The starting design is an antibody Fv modelled against a nuclear transport factor 2 family protein from Xanthomonadaceae. All structures here are computed, so read every effect on binding as a prediction rather than a measurement.

Target: MAPDAASEPVVIRNYVNVLLRPDRTLSDAFWRGGTAGSHPDDQVLRAIPNLRTLRVDTASPIARDTAVPSRLREVPVRVRAVTAEDILYYDGWYRLEPRADGSGWEITGASLQPVLR

Starting design: VH: QVQLQQSGPGLVKPSQTLSLTCGISGDSINNDGAFWNWLRQSPSRGLEWLGRTMADEEQINDYAVSMKSRITINPDTSRNQFSLQLNSVTPEDTAVYYCARRHYEQTRYGRRVSEVWGRGTLVTVSS VL: QSVLTQPPSASGTPGQRVTISCSGSSSNVGFSTVNWYQQVPGKPPKLLIYYNDQRPSGVSDRFSGSKSGTSASLAISGLQSEDEADYYCEAADKSTGLWVFGGGTKLTVL

Modelled complex:
């Protein structure tokens, strides 16, 4: 892993920041394979209509493998989406793994569920 | 039971600032499932949405494009209320002004929306 | 001129079904869901329909909503004298901020 690579929470925050943009090539680049179309887990946030703002709170990454240093991280998240019409809350996680070239972390999965209120 | 109590002067001179306050009972201004709205209604222009606030660390405000240059909506967490200020008023601003809470809830059966409205305040802009 | 267009009046007799239309554009009705409000004279508006066709708690199932393309419709079945009121549609609009309203429809029960 490059010493100046963004941390797992920073990668998630940067990903969420580009989801507000209509150009999906920016957000796709965060996903393994460079396309979110092959990752059905991605649709939770990408499919929110009329999105005005996104806010993500991250918790400390959780190692989900036995490697040292870890190569499989899960970042717990809470997302608030404000749309033209709604306020939506989700809890869940993003899964991250090292990029093949060692330049940083890439997203390989997500699970987000609506928060009951 | 959530209730909204409006207060403010009913007569404002042209070029002055219209100021109204909406007090909240039975809920908190900090309810993160709610937007707090100001609207108005007149015979000539009908029902108009003016803007909304969501009390938050960063305070999320949206205003009607036609009103952006003159309007401010502020939450007041210590008094559990929110205010409307409309600058540089003209007789065209004569209307009944309403505050309203729009509340969003996620249930196991889907999303639900409910609203509570204040009773309205007639504001006349005249010399 | 209202952003959303409604007929200025409608009428029906008790027991009939009445519909009220709301015409918009791709930037509002075609963009967002549509809400409907009932306003009895002297009272504030009351939310009647949200998300095109959903009713808040306490609203009779005689009221129903629908949307197709850039138009929406409110239907009132089993018309009663208490339904005499003004009715407004509302949608989010990309160009004017958020919420815009129709000009309103005065429903008379004959």
């Amino acid at each position: 892993m490059a010493p100046d690579a963004a941390s797992e929470p920073v990668v998630i925050r940067n990903y969420v920041n580009v989801l507000l943009r209509p150009d999906r090539t920016l957000s796709d680049a965060f996903w393994r394979g460079g396309t979110a179309g092959s990752h059905p887990d991605d649709q939770v946030l990408r499919a929110i209509p009329n999105l005005r703002t996104l806010r993500v709170d991250t918790a400390s990454p959780i190692a989900r493998d036995t490697a040292v240093p870890s190569r499989l991280r899960e970042v717990p998240v809470r997302v608030r989406a404000v749309t033209a019409e709604d306020i939506l809350y989700y809890d869940g996680w993003y899964r991250l793994e090292p990029r093949a070239d060692g330049s940083g972390w890439e997203i390989t999965g997500a699970s987000l569920q609506p928060v009951l209120r | 039971q959530v209730q909204l109590q409006q207060s403010g002067p009913g007569l404002v001179k042209p070029s002055q600032t219209l100021s109204l306050t909406c007090g909240i009972s039975g809920d908190s201004i900090n309810n993160d499932g709610a937007f707090w709205n100001w609207l108005r209604q007149s015979p000539s222009r009908g029902l108009e949405w003016l803007g909304r606030t969501m009390a938050d660390e960063e305070q999320i405000n949206d205003y009607a494009v036609s009103m952006k240059s003159r309007i401010t909506i502020n939450p007041d967490t210590s008094r559990n209320q929110f205010s409307l200020q409309l600058n540089s008023v003209t007789p065209e601003d004569t209307a009944v002004y309403y505050c309203a809470r729009r509340h969003y809830e996620q249930t196991r059966y889907g999303r639900r929306v409910s609203e509570v409205w204040g009773r309205g305040t007639l504001v006349t802009v005249s010399s | 001129q209202s952003v959303l267009t409604q007929p200025p009046s409608a009428s029906g007799t008790p027991g009939q079904r009445v519909t009220i239309s709301c015409s918009g554009s791709s930037s509002n009705v075609g963009f967002s869901t549509v809400n409907w409000y009932q306003q009895v004279p002297g009272k504030p508006p009351k939310l009647l329909i949200y998300y095109n066709d959903q009713r808040p708690s306490g609203v009779s199932d005689r009221f129903s909503g629908s949307k197709s393309g850039t138009s929406a419709s409110l239907a009132i079945s089993g018309l009663q004298s208490e339904d005499e009121a003004d009715y407004y549609c509302e949608a989010a609009d990309k160009s004017t901020g958020l919420w815009v309203f129709g000009g309103g429809t005065k429903l008379t029960v004959l």

The prefixes H: and L: mark the binder's heavy and light chains, each numbered sequentially; unprefixed residues belong to the target. Both chains gather around the target's Glu85, Asp86 and Ile87. CDR-H2 faces Arg52, Arg55 and Arg80, while CDR-H1 and CDR-H3 reach the terminal Arg117. Each variant is made from, and compared with, the baseline: the best design so far.

## Variant 1

Is swapping H:Tyr104 to Phe likely to make the binder stickier?

Prediction: Yes, likely stickier, and this becomes the baseline. The CDR-H3 ring loses its hydrogen bond to the Glu85 backbone but still lies against Glu85, Asp86 and Ile87, while H:Arg52 gains a bond to the Thr83 backbone. The ring apparently matters more than its hydroxyl.

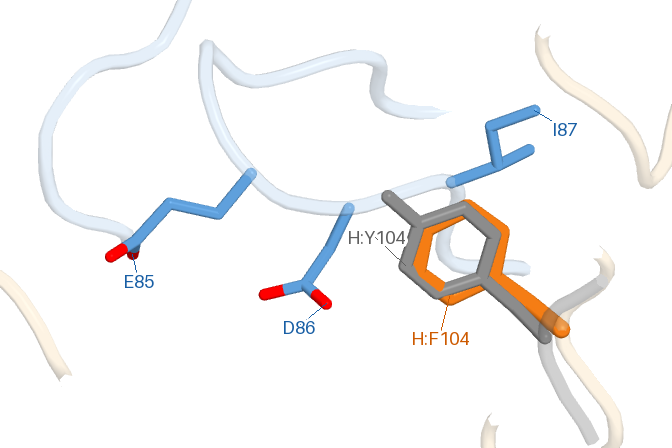
H:Tyr104 to Phe beside Glu85, Asp86 and Ile87, with the old side chain gray, the new one orange and the target blue. Throughout, dashed lines are the polar contacts of just the one model drawn; the text follows the consensus of the predictions, so the two can differ.

## Variant 2

Would swapping H:Thr107 to Asn and L:Tyr51 to Thr leave binding unaffected?

Prediction: No, binding would drop sharply. Either residue at H:107 only grazes Leu116. In CDR-L2, however, tyrosine packs against and hydrogen-bonds to Asp86, whereas the shorter threonine makes no lasting contact. That loss is the likelier cause, though neither swap is tested alone.

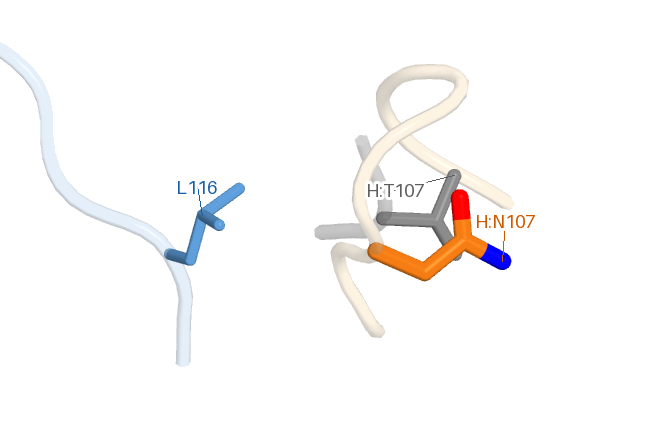
H:Thr107 to Asn near Leu116, with the old binder overlaid on the new pose.

## Variant 3

How is the thermodynamic favourability of binding affected by H:Phe104 to Leu with H:Glu105 to Asp?

Prediction: It goes down. Leucine keeps the ring's contact with Asp86 but loses Glu85 and Ile87, while either acid at H:105 only brushes Arg117. Reduced packing is a plausible cause, but the paired swaps leave this uncertain.

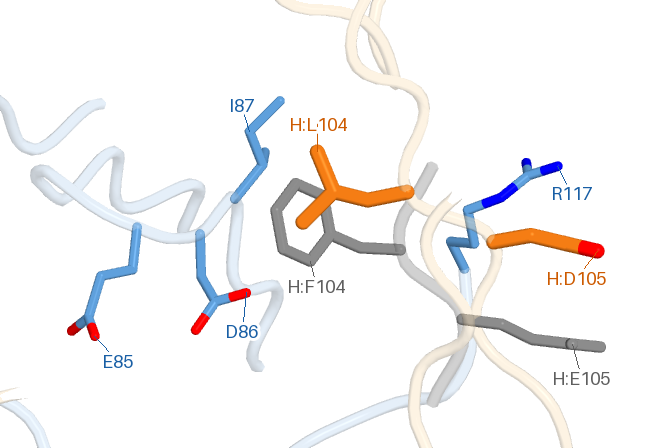
H:Phe104 to Leu and H:Glu105 to Asp near Glu85, Asp86, Ile87 and Arg117.

## Variant 4

How does swapping H:Phe35 to Gln alter the interaction?

Prediction: It is greatly diminished. This CDR-H1 ring rests against Val82, Asp86 and Ile87; with glutamine, the binder cannot be placed reliably. A flexible polar side chain probably suits this largely hydrophobic patch poorly.

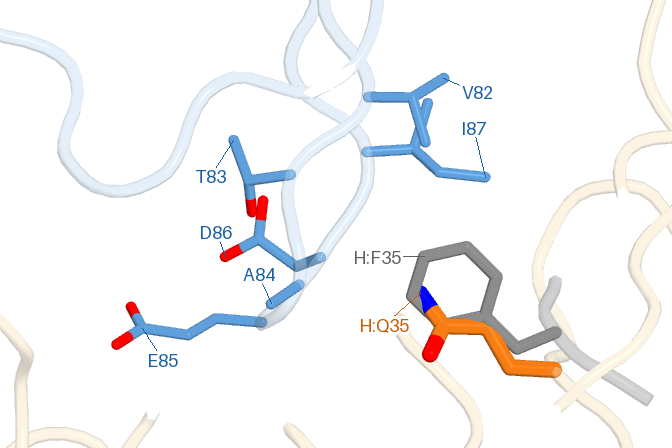
H:Phe35 to Gln beside the stretch from Val82 to Ile87.

## Variant 5

In which direction does H:Gly33 to Asn push binding?

Prediction: Upward, giving a new baseline. Like glycine, asparagine in this CDR-H1 position skims Ile87 and Tyr89, and it also brushes Arg117. Such faint contacts do not explain the gain.

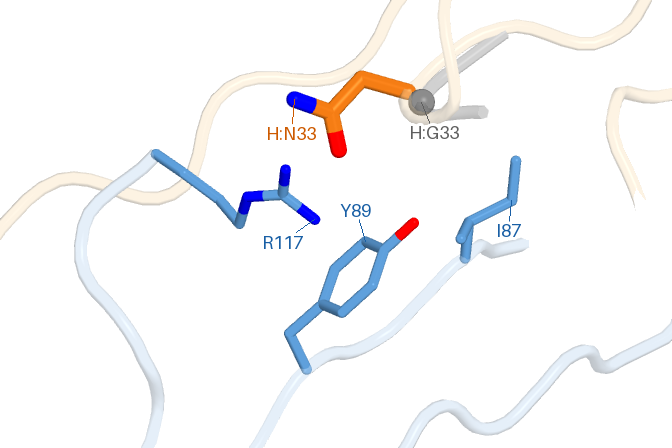
H:Gly33 to Asn near Ile87, Tyr89 and Arg117.

## Variant 6

Is combining H:Glu105 to Ile with L:Ala92 to Leu likely to make the binder stickier?

Prediction: No, likely far less sticky. H:105 remains marginal. In CDR-L3, leucine presses against Ala84 and Glu85, which alanine only skims, and elsewhere H:Asp32 loses its salt bridge to Arg117. The extra bulk may crowd the target loop.

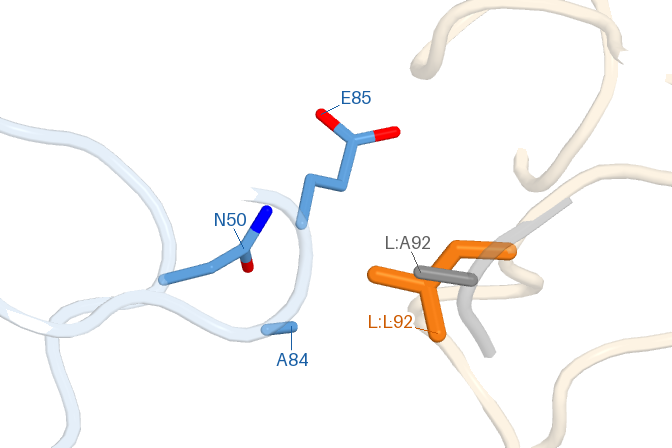
L:Ala92 to Leu near Asn50, Ala84 and Glu85.

## Variant 7

Would H:Phe104 to Leu alone leave binding unaffected?

Prediction: No, binding would drop steeply. Leucine touches Asp86 and Ile87 but loses Glu85, and the salt bridges from H:Asp32 to Arg117 and H:Asp56 to Arg80 disappear. Together with variant 3, this suggests the site needs a flat ring, beyond mere hydrophobicity.

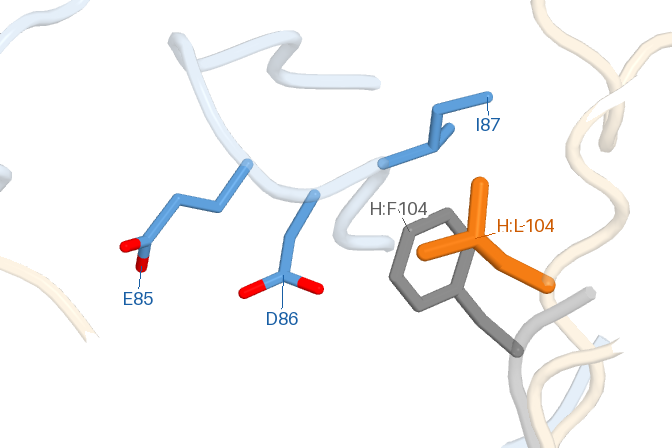
H:Phe104 to Leu beside Glu85, Asp86 and Ile87.

## Variant 8

How does H:Arg111 to Lys affect the favourability of binding?

Prediction: It goes down considerably. This CDR-H3 arginine forms a salt bridge with Asp86, packs against Asp86 and Leu88, and hydrogen-bonds to the Ile87 backbone. Lysine keeps only the backbone bond, so charge alone seems unable to replace arginine's broad guanidinium group.

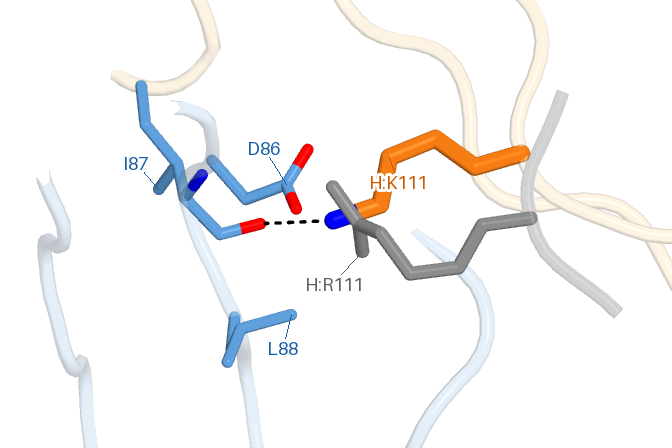
H:Arg111 to Lys beside Asp86, Ile87 and Leu88.

## Variant 9

How does H:Val113 to Ile with L:Thr33 to Asn alter the interaction?

Prediction: It is essentially unaltered, and the baseline stays. Neither residue at H:113 steadily touches the target. In CDR-L1, asparagine preserves threonine's backbone and side-chain hydrogen bonds to Glu85 and adds packing there, without evident benefit.

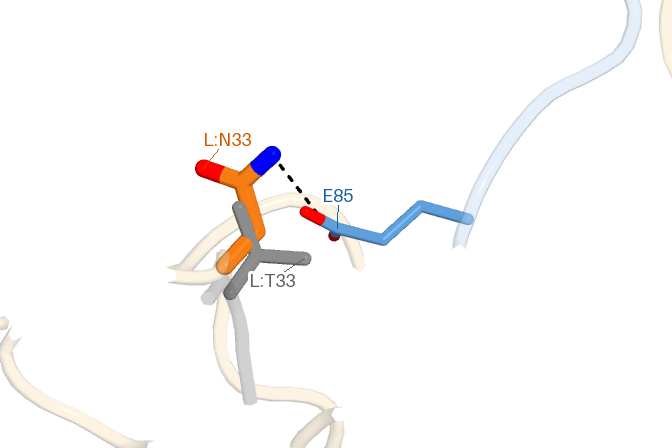
L:Thr33 to Asn beside Glu85.

## Variant 10

In which direction does H:Glu105 to Ile alone push binding?

Prediction: Nowhere; it stays about level, and the swap is not kept. Both side chains merely graze Arg117, so the charge seems dispensable. This points to L:Ala92 to Leu as the main problem in variant 6.

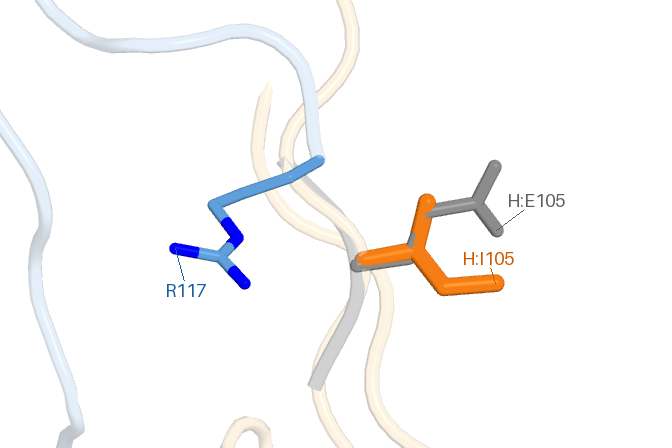
H:Glu105 to Ile near Arg117.

## Variant 11

Is H:Gln106 to Trp likely to make the binder stickier?

Prediction: No, likely much less sticky. The CDR-H3 glutamine lies along Pro114, Val115 and Leu116. Tryptophan keeps the backbone hydrogen bond with Arg117 but packs against Leu116 and Arg117 instead. H:Arg111 also loses its salt bridge to Asp86, suggesting that the bulky ring disturbs the loop.

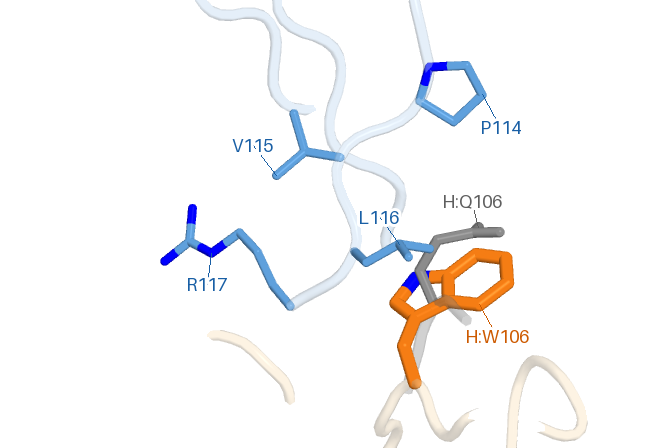
H:Gln106 to Trp beside Pro114, Val115, Leu116 and Arg117.

## Variant 12

Would H:Phe35 to Tyr leave binding unaffected?

Prediction: No, binding would drop sharply. Tyrosine retains the packing against Val82, Asp86 and Ile87 and adds hydrogen bonds to the Thr83 and Asp86 backbone, so the contacts do not explain the decline. Burying a polar group may be costly here, which would also fit the glutamine result.

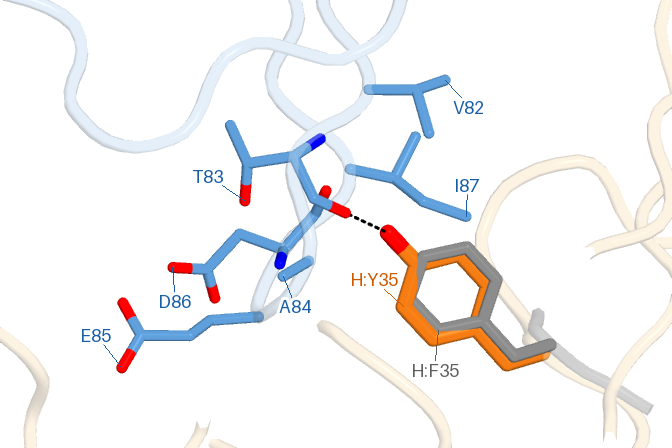
H:Phe35 to Tyr beside the stretch from Val82 to Ile87.

## Variant 13

How does H:Met54 to Leu with L:Thr33 to Asn affect the favourability of binding?

Prediction: It goes up, and both swaps enter the baseline. In CDR-H2, leucine trades methionine's contact with Val82 for Arg80 and Ile87, and nearby H:Glu58 gains a salt bridge to Arg80. L:Asn33 again bonds to and packs against Glu85. Variant 9 hints that leucine contributes more, but that swap is never isolated.

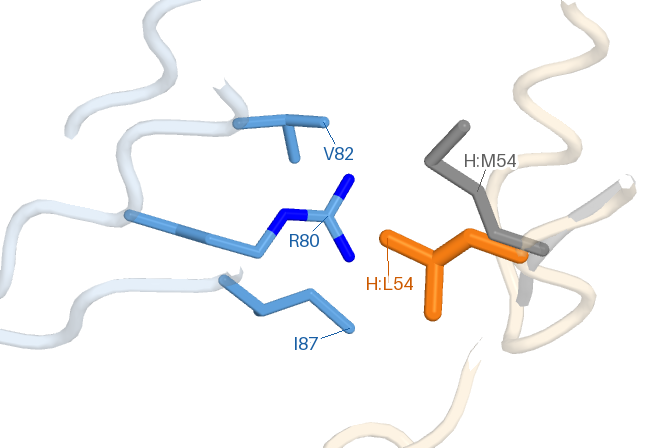
H:Met54 to Leu near Arg80, Val82 and Ile87.

## Variant 14

How does H:Arg52 to Ile alter the interaction?

Prediction: It is greatly diminished. This CDR-H2 arginine sits near the target's own Arg52 but also hydrogen-bonds to the backbone of Thr83 and Ala84. Isoleucine makes no stable contact, and losing those bonds probably outweighs any relief from repulsion.

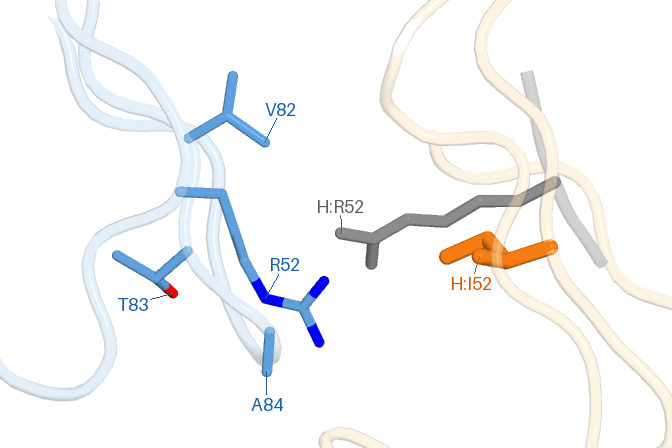
H:Arg52 to Ile near the target's Arg52, Val82, Thr83 and Ala84.

## Variant 15

In which direction do H:Arg52 to Leu and H:Gln106 to Ala together push binding?

Prediction: Steeply downward. Leucine loses the bonds to Thr83 and Ala84. Alanine touches Leu116 and Arg117 but gives up Pro114, Val115 and the backbone bond with Arg117. Either swap could be responsible.

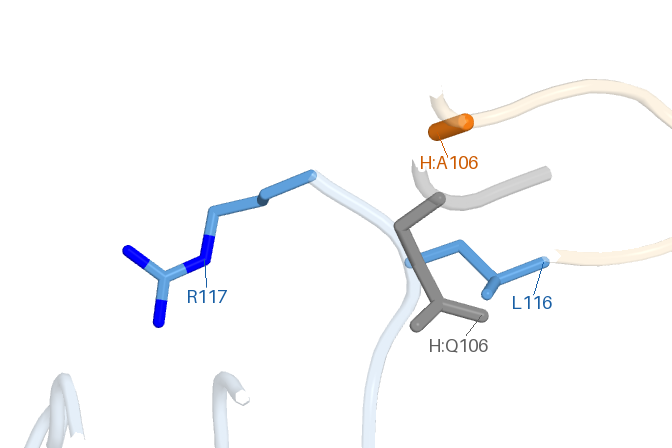
H:Gln106 to Ala near Leu116 and Arg117, with the old binder overlaid on the new pose.

## Variant 16

Is H:Arg52 to Leu alone likely to make the binder stickier?

Prediction: No, likely far less sticky. Like isoleucine, leucine cannot replace arginine's hydrogen bonds and makes no lasting contact. This swap could account for variant 15 by itself, leaving the alanine's effect unknown.

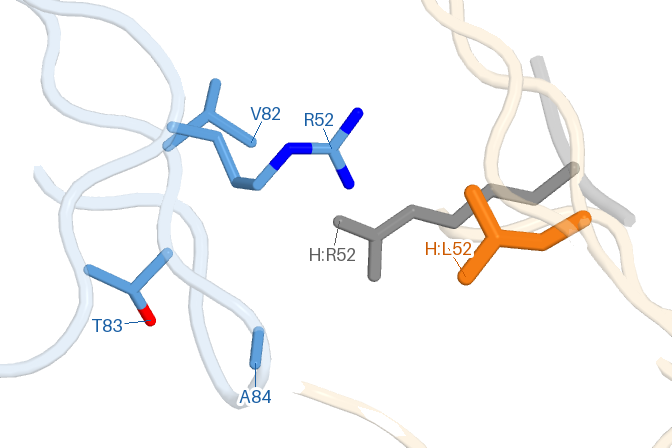
H:Arg52 to Leu near the target's Arg52, Val82, Thr83 and Ala84.

## What the target wants

The best design is variant 13, carrying H:Gly33 to Asn, H:Met54 to Leu, H:Tyr104 to Phe and L:Thr33 to Asn. Its interface is confidently modelled, and it is predicted to bind far better than the start.

Final design: VH: QVQLQQSGPGLVKPSQTLSLTCGISGDSINNDNAFWNWLRQSPSRGLEWLGRTLADEEQINDYAVSMKSRITINPDTSRNQFSLQLNSVTPEDTAVYYCARRHFEQTRYGRRVSEVWGRGTLVTVSS VL: QSVLTQPPSASGTPGQRVTISCSGSSSNVGFSNVNWYQQVPGKPPKLLIYYNDQRPSGVSDRFSGSKSGTSASLAISGLQSEDEADYYCEAADKSTGLWVFGGGTKLTVL

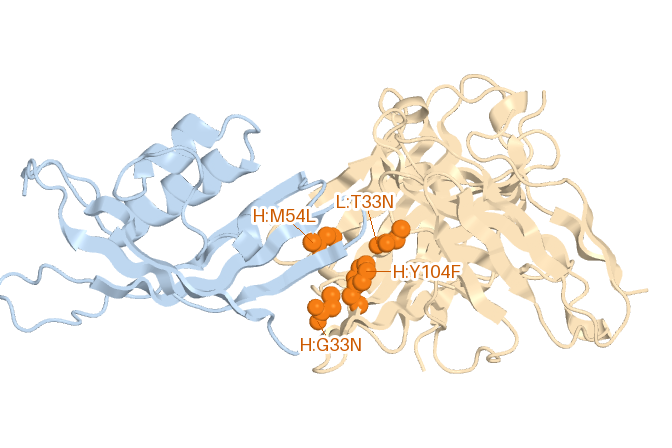
The final complex, with the target pale blue, the binder pale orange and the changed side chains as orange spheres.

The predictions favor phenylalanine at H:35 and H:104, covering Val82, Asp86 and Ile87, and arginine at H:52 and H:111, bonding to the target's backbone and, from H:111, to Asp86. They support keeping a slender glutamine at H:106, and probably tyrosine at L:51 and a small residue at L:92. The best model also has asparagine at H:33, leucine at H:54 and a hydrogen-bonding residue at L:33, with acids at H:32, H:56, H:58 and H:62 meeting the target's arginines. H:105 appears tolerant.

The predictions argue against polar groups at H:35, leucine at H:104, lysine at H:111, tryptophan at H:106 and aliphatic replacements for H:Arg52, despite the like charge beside it.